Student: This site poses an awkward chemical problem. Basic side chains sit right beside an exposed tryptophan, methionines and prolines, so a binder has to offer negative charge and greasy surface almost side by side. Which target is this, and what do we start from?

Tutor: The target is a GAF domain-containing protein from Actinomycetes, possibly one domain of a longer chain. The binder is a 78-residue minibinder built from helices. Nothing here has been measured: the structures and the effects of every mutation are computed predictions.

Student: Here are the two sequences.
Target: MKYDSNSGLYVQAEDTALEQRKKLLEELGLGDPDEEFDQFAAELARAAGTPYAMVNFIVEEQHFAGLHAPPGADVGRTMPRTHGFCPDVLDRRKPLVLPDVMMNPRFAGNPVVDQLGVRTYAGAPLIHGPTDTLLGTVCVIGPTQRPWSTGQPTLALIKKYRDTLMEIINQRTTYPTP
Starting binder: DSEEMKEIVKDIKKDKPKLFQELVKILKKEKESKSIKEKMKYYNQMMELLKKNGYDLDDNEFDDFLFELTEIVFGNGN

The predicted pose of the binder on its target:
Amino acid sequence: MKYDSNSGLYVQAEDTALEQRKKLLEELGLGDPDEEFDQFAAELARAAGTPYAMVNFIVEEQHFAGLHAPPGADVGRTMPRTHGFCPDVLDRRKPLVLPDVMMNPRFAGNPVVDQLGVRTYAGAPLIHGPTDTLLGTVCVIGPTQRPWSTGQPTLALIKKYRDTLMEIINQRTTYPTP
Amino acid sequence: DSEEMKEIVKDIKKDKPKLFQELVKILKKEKESKSIKEKMKYYNQMMELLKKNGYDLDDNEFDDFLFELTEIVFGNGN
């Protein structure tokens, strides 16, 4: 969710590609919890220095096919599309990096800020090259804001991990078992 | 990504220093603001200032512009 200056409210971005994305995710077998994606998320969280990282395939809800969270954290594998910045990353089709969520007031009113204490976010869209179709996002989040000056290194990191994740996805879906 | 907006910010800093100084002034006021409503006021002022100077950016483009401006002003490469 992000601020809409016309209404003065935080609103969901419109998702005109939902049905196309849902069909492609089904064809690629993406969406369910996946051990390789969990391991990827753990490596990303360590590299970013954040307690959480996700591989997030987005349909009517967000599905965390890869998830890294602190031990004992009560984090489910789904989230409504009203929550978090990943639906906004889909609308943008470009990375979103908020070392401090207050850095851009359009995002500061997202429910995850007040309800879940999210203070830092970085995410990048996963785009299926052959179809130019969004699949979802890869992202990191944490409860502590970071200096505004850390944006460029964080952007570079999330783009690198996005590219690595898309290589994994493409290799998995290009070489079916006979 | 934000590379297009990064070049636009750099071009403004180089070629339109008065516009750049006005944007930086508003950005610092936005940083000092205590409420989301006040921050949005300055956010919108920057958008309008850009529009008046021939940069008609949509919301997503301006979010990228704001990111790059913030990184130049508060980053290691002032």

Tutor: In the starting model, the binder's helices 3 and 4 do most of the work. D59, D63 and D64 pair with the target's basic R92, K94 and R106, while F67 and F74 cover greasier ground that includes the target's W148. This design is our first reference.

Student: Would E71→R together with F74→Y strengthen how the binder grips the target?

Tutor: No, predicted binding stays roughly where it was, so the reference is kept. Both residues are on helix 4. E71 touches the target's S149, G151 and Q152 and hydrogen-bonds to the backbone of the last two; R71 gives that up and lies on W148 instead. Y74 stays on W148, as F74 did. Tyrosine is still aromatic, which may be why that contact survives.

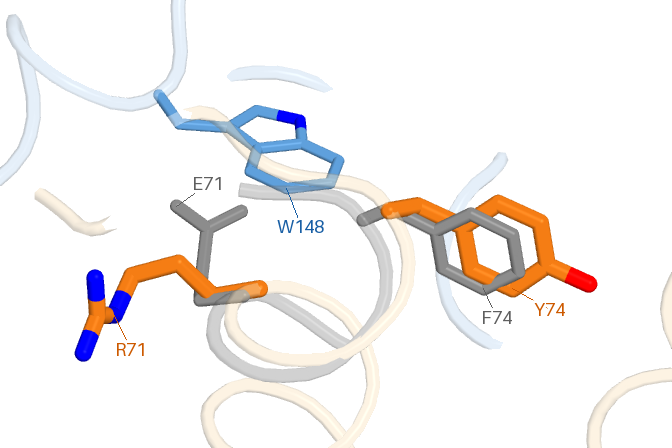
E71→R and F74→Y beside the target's W148, with old side chains gray, new ones orange, target residues blue, and the old binder laid onto the new pose. In every panel, a dashed line is a polar contact in that particular model; the text goes by what most predictions agree on, which may be fewer bonds.

Student: State how the Y43→F plus F67→W mutant alters the interaction between the binder and the target.

Tutor: The interaction is diminished, and the predicted loss is large. The reference stays. On helix 3, Y43 touches the target's P105 and R106 and hydrogen-bonds to R106; F43 keeps the touch but, lacking the hydroxyl, loses the hydrogen bond. On helix 4, F67 sits against V97, G151, Q152 and L155. W67 keeps V97 and G151, drops the other two, and reaches P99 and W148. Either change could be responsible, since they are tested together.

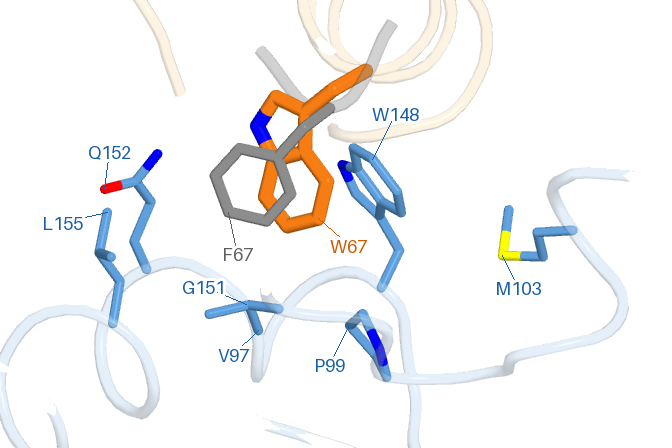
F67→W with the target's V97, P99, M103, W148, G151, Q152 and L155.

Student: Could you give me your verdict on S2→A with E71→R: a help, a hindrance, or neither?

Tutor: Neither, really; the prediction is about level and the reference is unchanged. S2, on helix 1, only grazes the target's L155, and A2 has no lasting contact. R71 again trades its neighbors around G151 for W148. The binder's pose shifts a little too, yet the predicted strength holds. Perhaps the contacts E71 makes are worth little on balance.

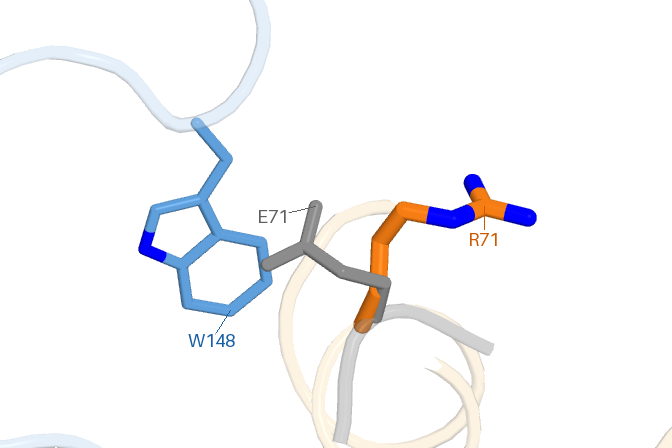
E71→R near the target's W148, with the old binder laid onto the new pose.

Student: Hey, M47→R and G75→A: good idea or bad idea for binding?

Tutor: Good idea; predicted affinity rises, and both mutations are carried into the new reference. The contacts don't explain it. Residue 47, on helix 3, has no lasting contact with the target before or after. Residue 75, near the end of helix 4, stays at the fringe of the target's S149 either way. Alanine generally suits a helix better than glycine, which may help, but the pair can't be separated here.

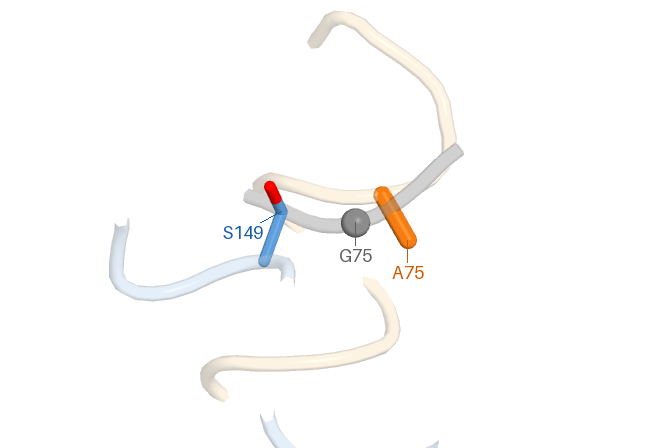
G75→A beside the target's S149.

Student: Tag the L66→V mutant: better, worse, or tie?

Tutor: Worse, by a wide predicted margin, so it is dropped. L66, on helix 4, rests on the target's N104, and the shorter V66 loses that contact. The pose shifts: Y43 turns to N104 and away from R106, and D59 loses its salt bridge with R106. Valine is just as greasy, so the likely problem is its smaller size or different shape.

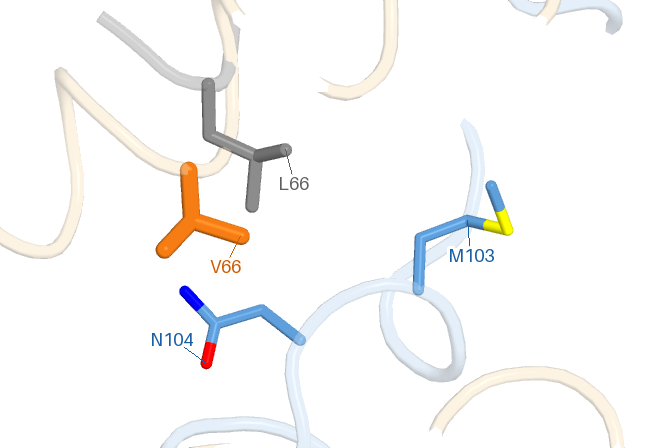
L66→V with the target's M103 and N104.

Student: Is it correct to say that the M40→V, F67→H mutant outperforms the reference?

Tutor: Incorrect; it is predicted to underperform badly, and the reference stands. M40, on helix 3, touches the target's Y3, P105 and R106, but the smaller V40 keeps only Y3. F67 gives up V97, G151, Q152 and L155, and H67 meets W148 instead. D59 also loses its salt bridge with R106. Histidine is more polar than phenylalanine, a plausible poor fit for this greasy spot, though M40→V may share the blame.

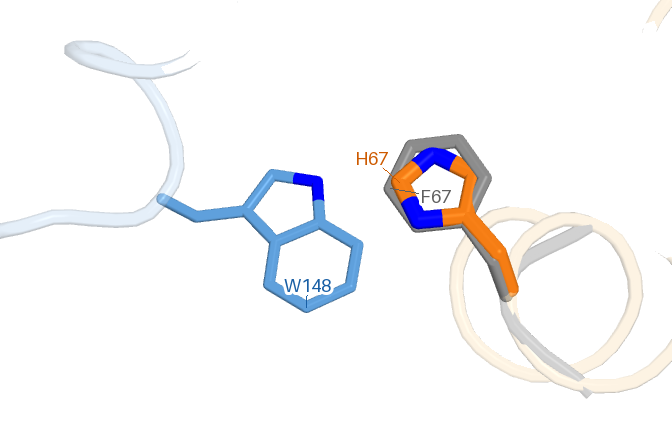
F67→H near the target's W148, with the old binder laid onto the new pose.

Student: Would E71→D strengthen the grip?

Tutor: No, predicted binding stays about where it was, and the reference is kept. The shorter D71 holds on to the target's Q152 but loses S149, G151 and the hydrogen bonds to the backbone of G151 and Q152. This time residue 71 changes alone, which supports the idea that those contacts add little.

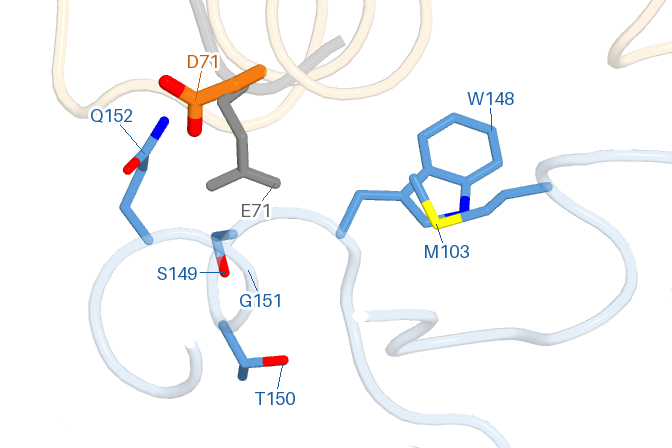
E71→D with the target's M103, W148, S149, T150, G151 and Q152.

Student: State how F74→L alters the interaction between binder and target.

Tutor: It is diminished, with a large predicted drop, so F74 stays in the reference. L74 still touches the target's W148, just as F74 does, but elsewhere D59 loses its salt bridge with R106 and D63 no longer packs against that arginine. Leucine is greasy but not aromatic. Since tyrosine at this position came with no predicted loss, an aromatic ring seems to be what W148 favors.

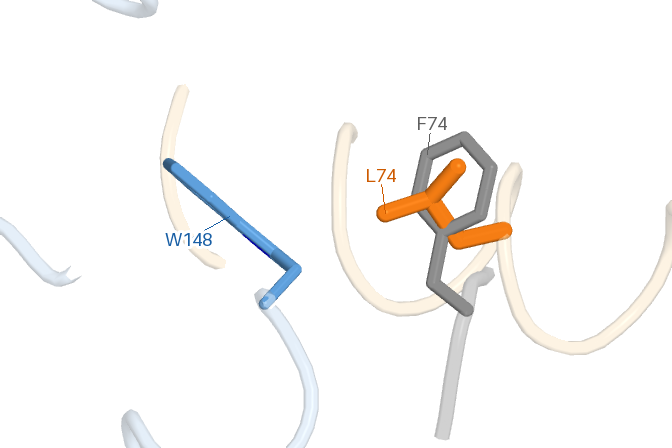
F74→L facing the target's W148.

Student: What is your verdict on D63→Q with A75→S: help, hindrance, or neither?

Tutor: A hindrance, and a large one in the prediction; the reference is unchanged. D63, on helix 4, hydrogen-bonds to the target's N104 and forms a salt bridge with R106. For this mutant the model can't place the binder reliably, so the new contacts can't be read. Glutamine carries no charge to pair with R106, which is a likely cause, but A75→S changes at the same time.

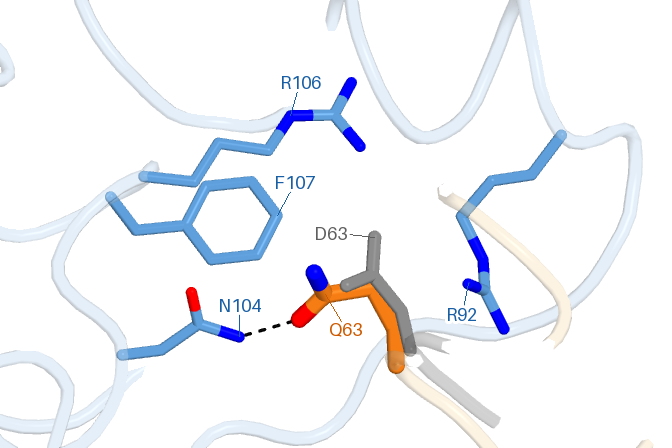
D63→Q with the target's R92, N104, R106 and F107.

Student: Hey, D64→E: good idea or bad idea?

Tutor: Bad idea; predicted binding drops sharply, and the reference keeps D64. The surprise is that E64 retains the salt bridges to the target's R92 and K94. The damage shows up nearby, where D59 loses its salt bridge with R106 and D63 its packing there. The charge is the same, so the extra length of glutamate is the likelier culprit.

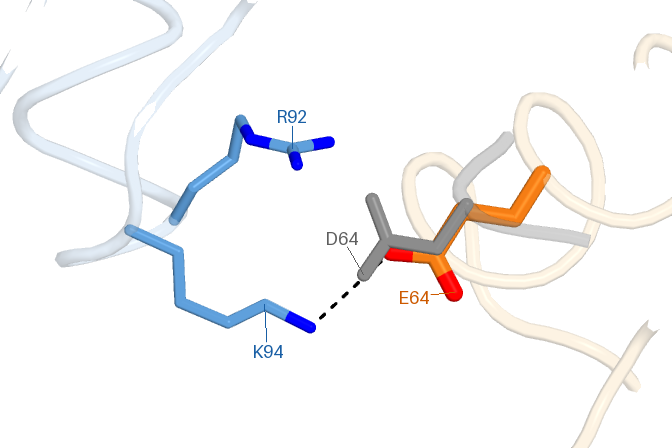
D64→E with the target's R92 and K94.

Student: Tag E71→L for me: better, worse, or tie?

Tutor: Worse, plainly though not drastically, by prediction. The reference stands. L71 only skims the target's W148, G151 and Q152 and can't make the side-chain hydrogen bonds that E71 makes. D59 loses its salt bridge with R106 as well. Arginine and aspartate at 71 brought no predicted loss, so this position may simply prefer a charged side chain to a greasy one.

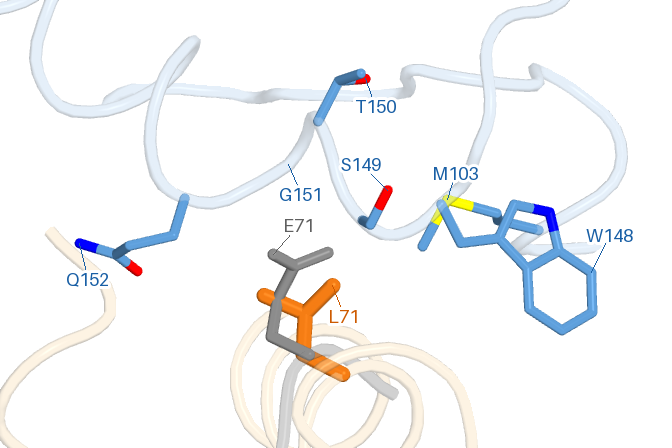
E71→L with the target's M103, W148, S149, T150, G151 and Q152.

Student: Is it correct that the Y43→V, D64→E mutant outperforms the reference?

Tutor: Incorrect; it falls far behind in the prediction and is not kept. V43 keeps the target's P105 but loses R106, while E64 keeps its salt bridge with R92 but not the one with K94. The pose shifts, and D59 again loses R106. Since D64→E alone is already predicted to be very harmful, this result says little about V43 itself.

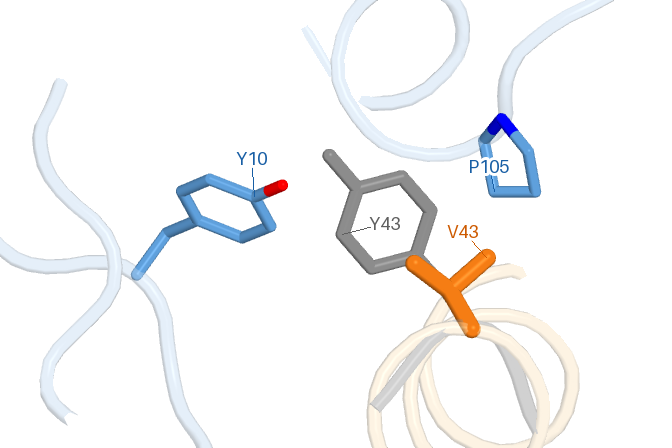
Y43→V with the target's Y10 and P105, the old binder laid onto the new pose.

Student: Would K31→R plus Y43→W strengthen the grip?

Tutor: No, it is predicted to weaken the grip greatly, so the reference stays. K31, on helix 2, touches the target's W148 and hydrogen-bonds to the backbone of M103; R31 keeps W148 alone. W43 holds P105 and gains N104, but leaves R106. L66 also loses N104. Tryptophan's bulk may be too much for this spot, though K31→R could contribute.

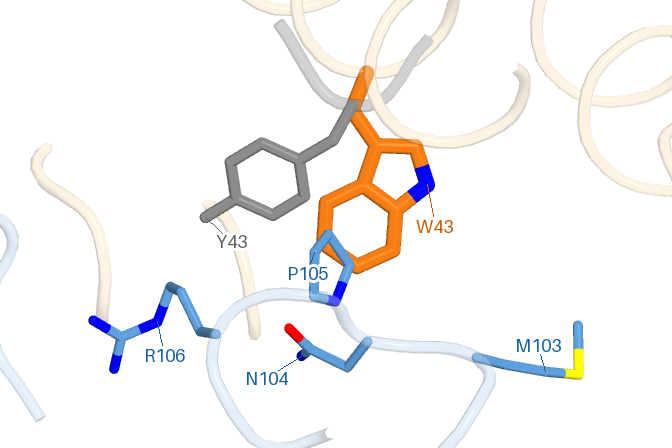
Y43→W with the target's M103, N104, P105 and R106.

Student: State how L66→I with E68→D alters the interaction.

Tutor: It is diminished, again by a large predicted margin, and neither mutation is kept. I66 loses the target's N104, and D68, shorter than E68, loses its hydrogen bond to Q152. D59 lets go of R106 too. Isoleucine is as greasy as leucine but shaped differently, so shape may matter at 66; the pairing with E68→D leaves that open.

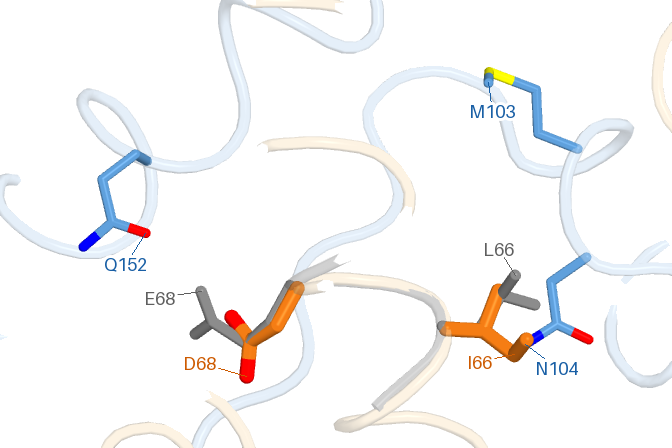
L66→I and E68→D with the target's M103, N104 and Q152.

Student: Your verdict on I36→K with L66→E: help, hindrance, or neither?

Tutor: A hindrance, with a large predicted loss; the reference is unchanged. I36, on helix 3, rests on the target's A108. K36 swaps that for M102 and a salt bridge with D114. E66 merely skirts M103 and N104, where L66 has a firm contact with N104. Putting a charge in place of a greasy side chain at 66 is a likely cost, but the two mutations aren't separated.

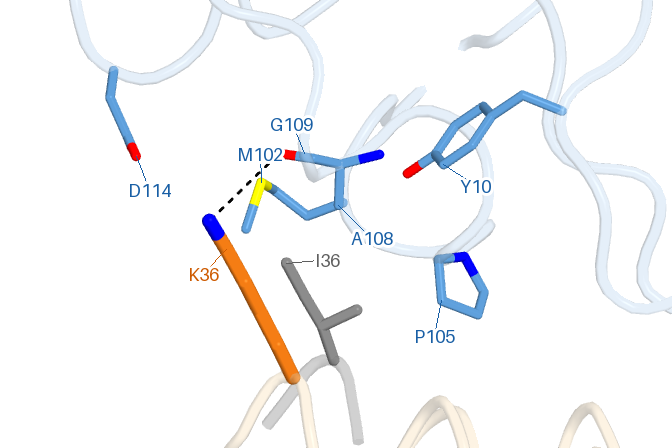
I36→K with the target's Y10, M102, P105, A108, G109 and D114.

Student: Hey, N78→D: good idea or bad idea?

Tutor: Good idea; predicted affinity rises, and D78 joins the reference. Residue 78 is the binder's last, in a loop, and has no lasting contact with the target in either form. Nearby, E71 rearranges its contacts around Q152 and A75 settles on S149. Those small shifts don't clearly account for the gain.

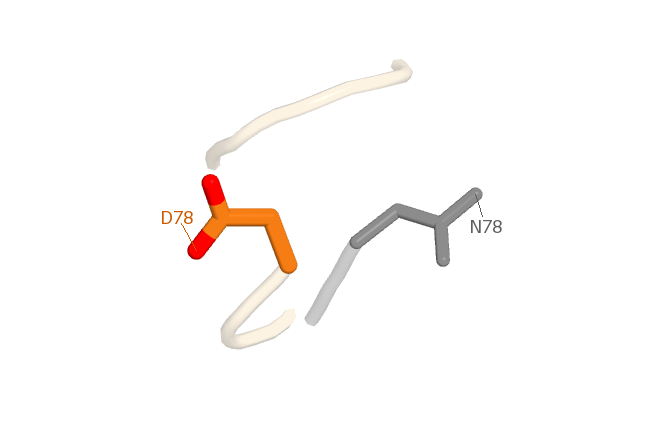
N78→D at the end of the binder, with the old binder laid onto the new pose and no target residue close enough to draw.

Student: So which design comes out best overall?

Tutor: The starting binder with M47→R, G75→A and N78→D, which is predicted to bind far better than the start.
Best design: DSEEMKEIVKDIKKDKPKLFQELVKILKKEKESKSIKEKMKYYNQMRELLKKNGYDLDDNEFDDFLFELTEIVFANGD

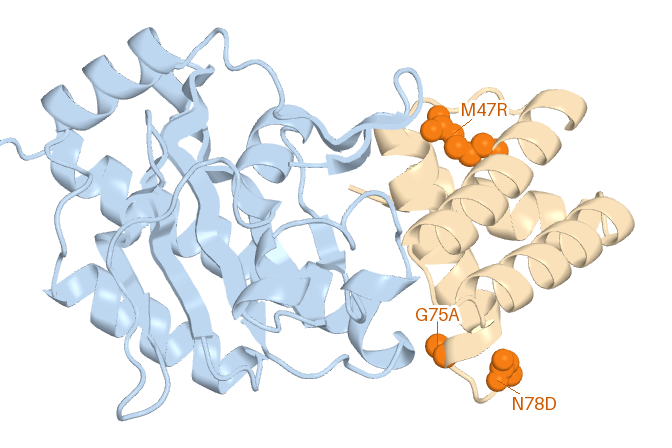
The whole final complex, with the target pale blue, the binder pale orange, and the side chains that differ from the start as orange spheres.

Student: What does this target want from a binder, then?

Tutor: The predictions favor acids on helix 4 facing the target's basic patch: D59 and D63 toward R106, D64 toward R92 and K94. Length counts as well as charge, because glutamate at 64 is costly even with its salt bridges intact. D59 was never mutated, but its salt bridge with R106 is missing in many of the weaker models.

Beside the acids, the predictions favor an aromatic residue at 74 against W148, and leucine at 66 by N104. Phenylalanine at 67 and tyrosine at 43 look worth keeping, as does M40, but their replacements were always tested alongside another mutation, so that advice is tentative.

Position 71 is forgiving: glutamate, aspartate and arginine look similar, while leucine is worse. The helpful mutations lie at the edge of the interface or away from it, for reasons the contacts don't show.

Student: And what should I avoid?

Tutor: Avoid trimming or reshaping L66, losing the ring at 74, or lengthening D64. Be wary of neutralizing D63, too. And don't judge a mutant by one new contact: several gain a touch on W148 or a fresh salt bridge and are still predicted to bind far worse.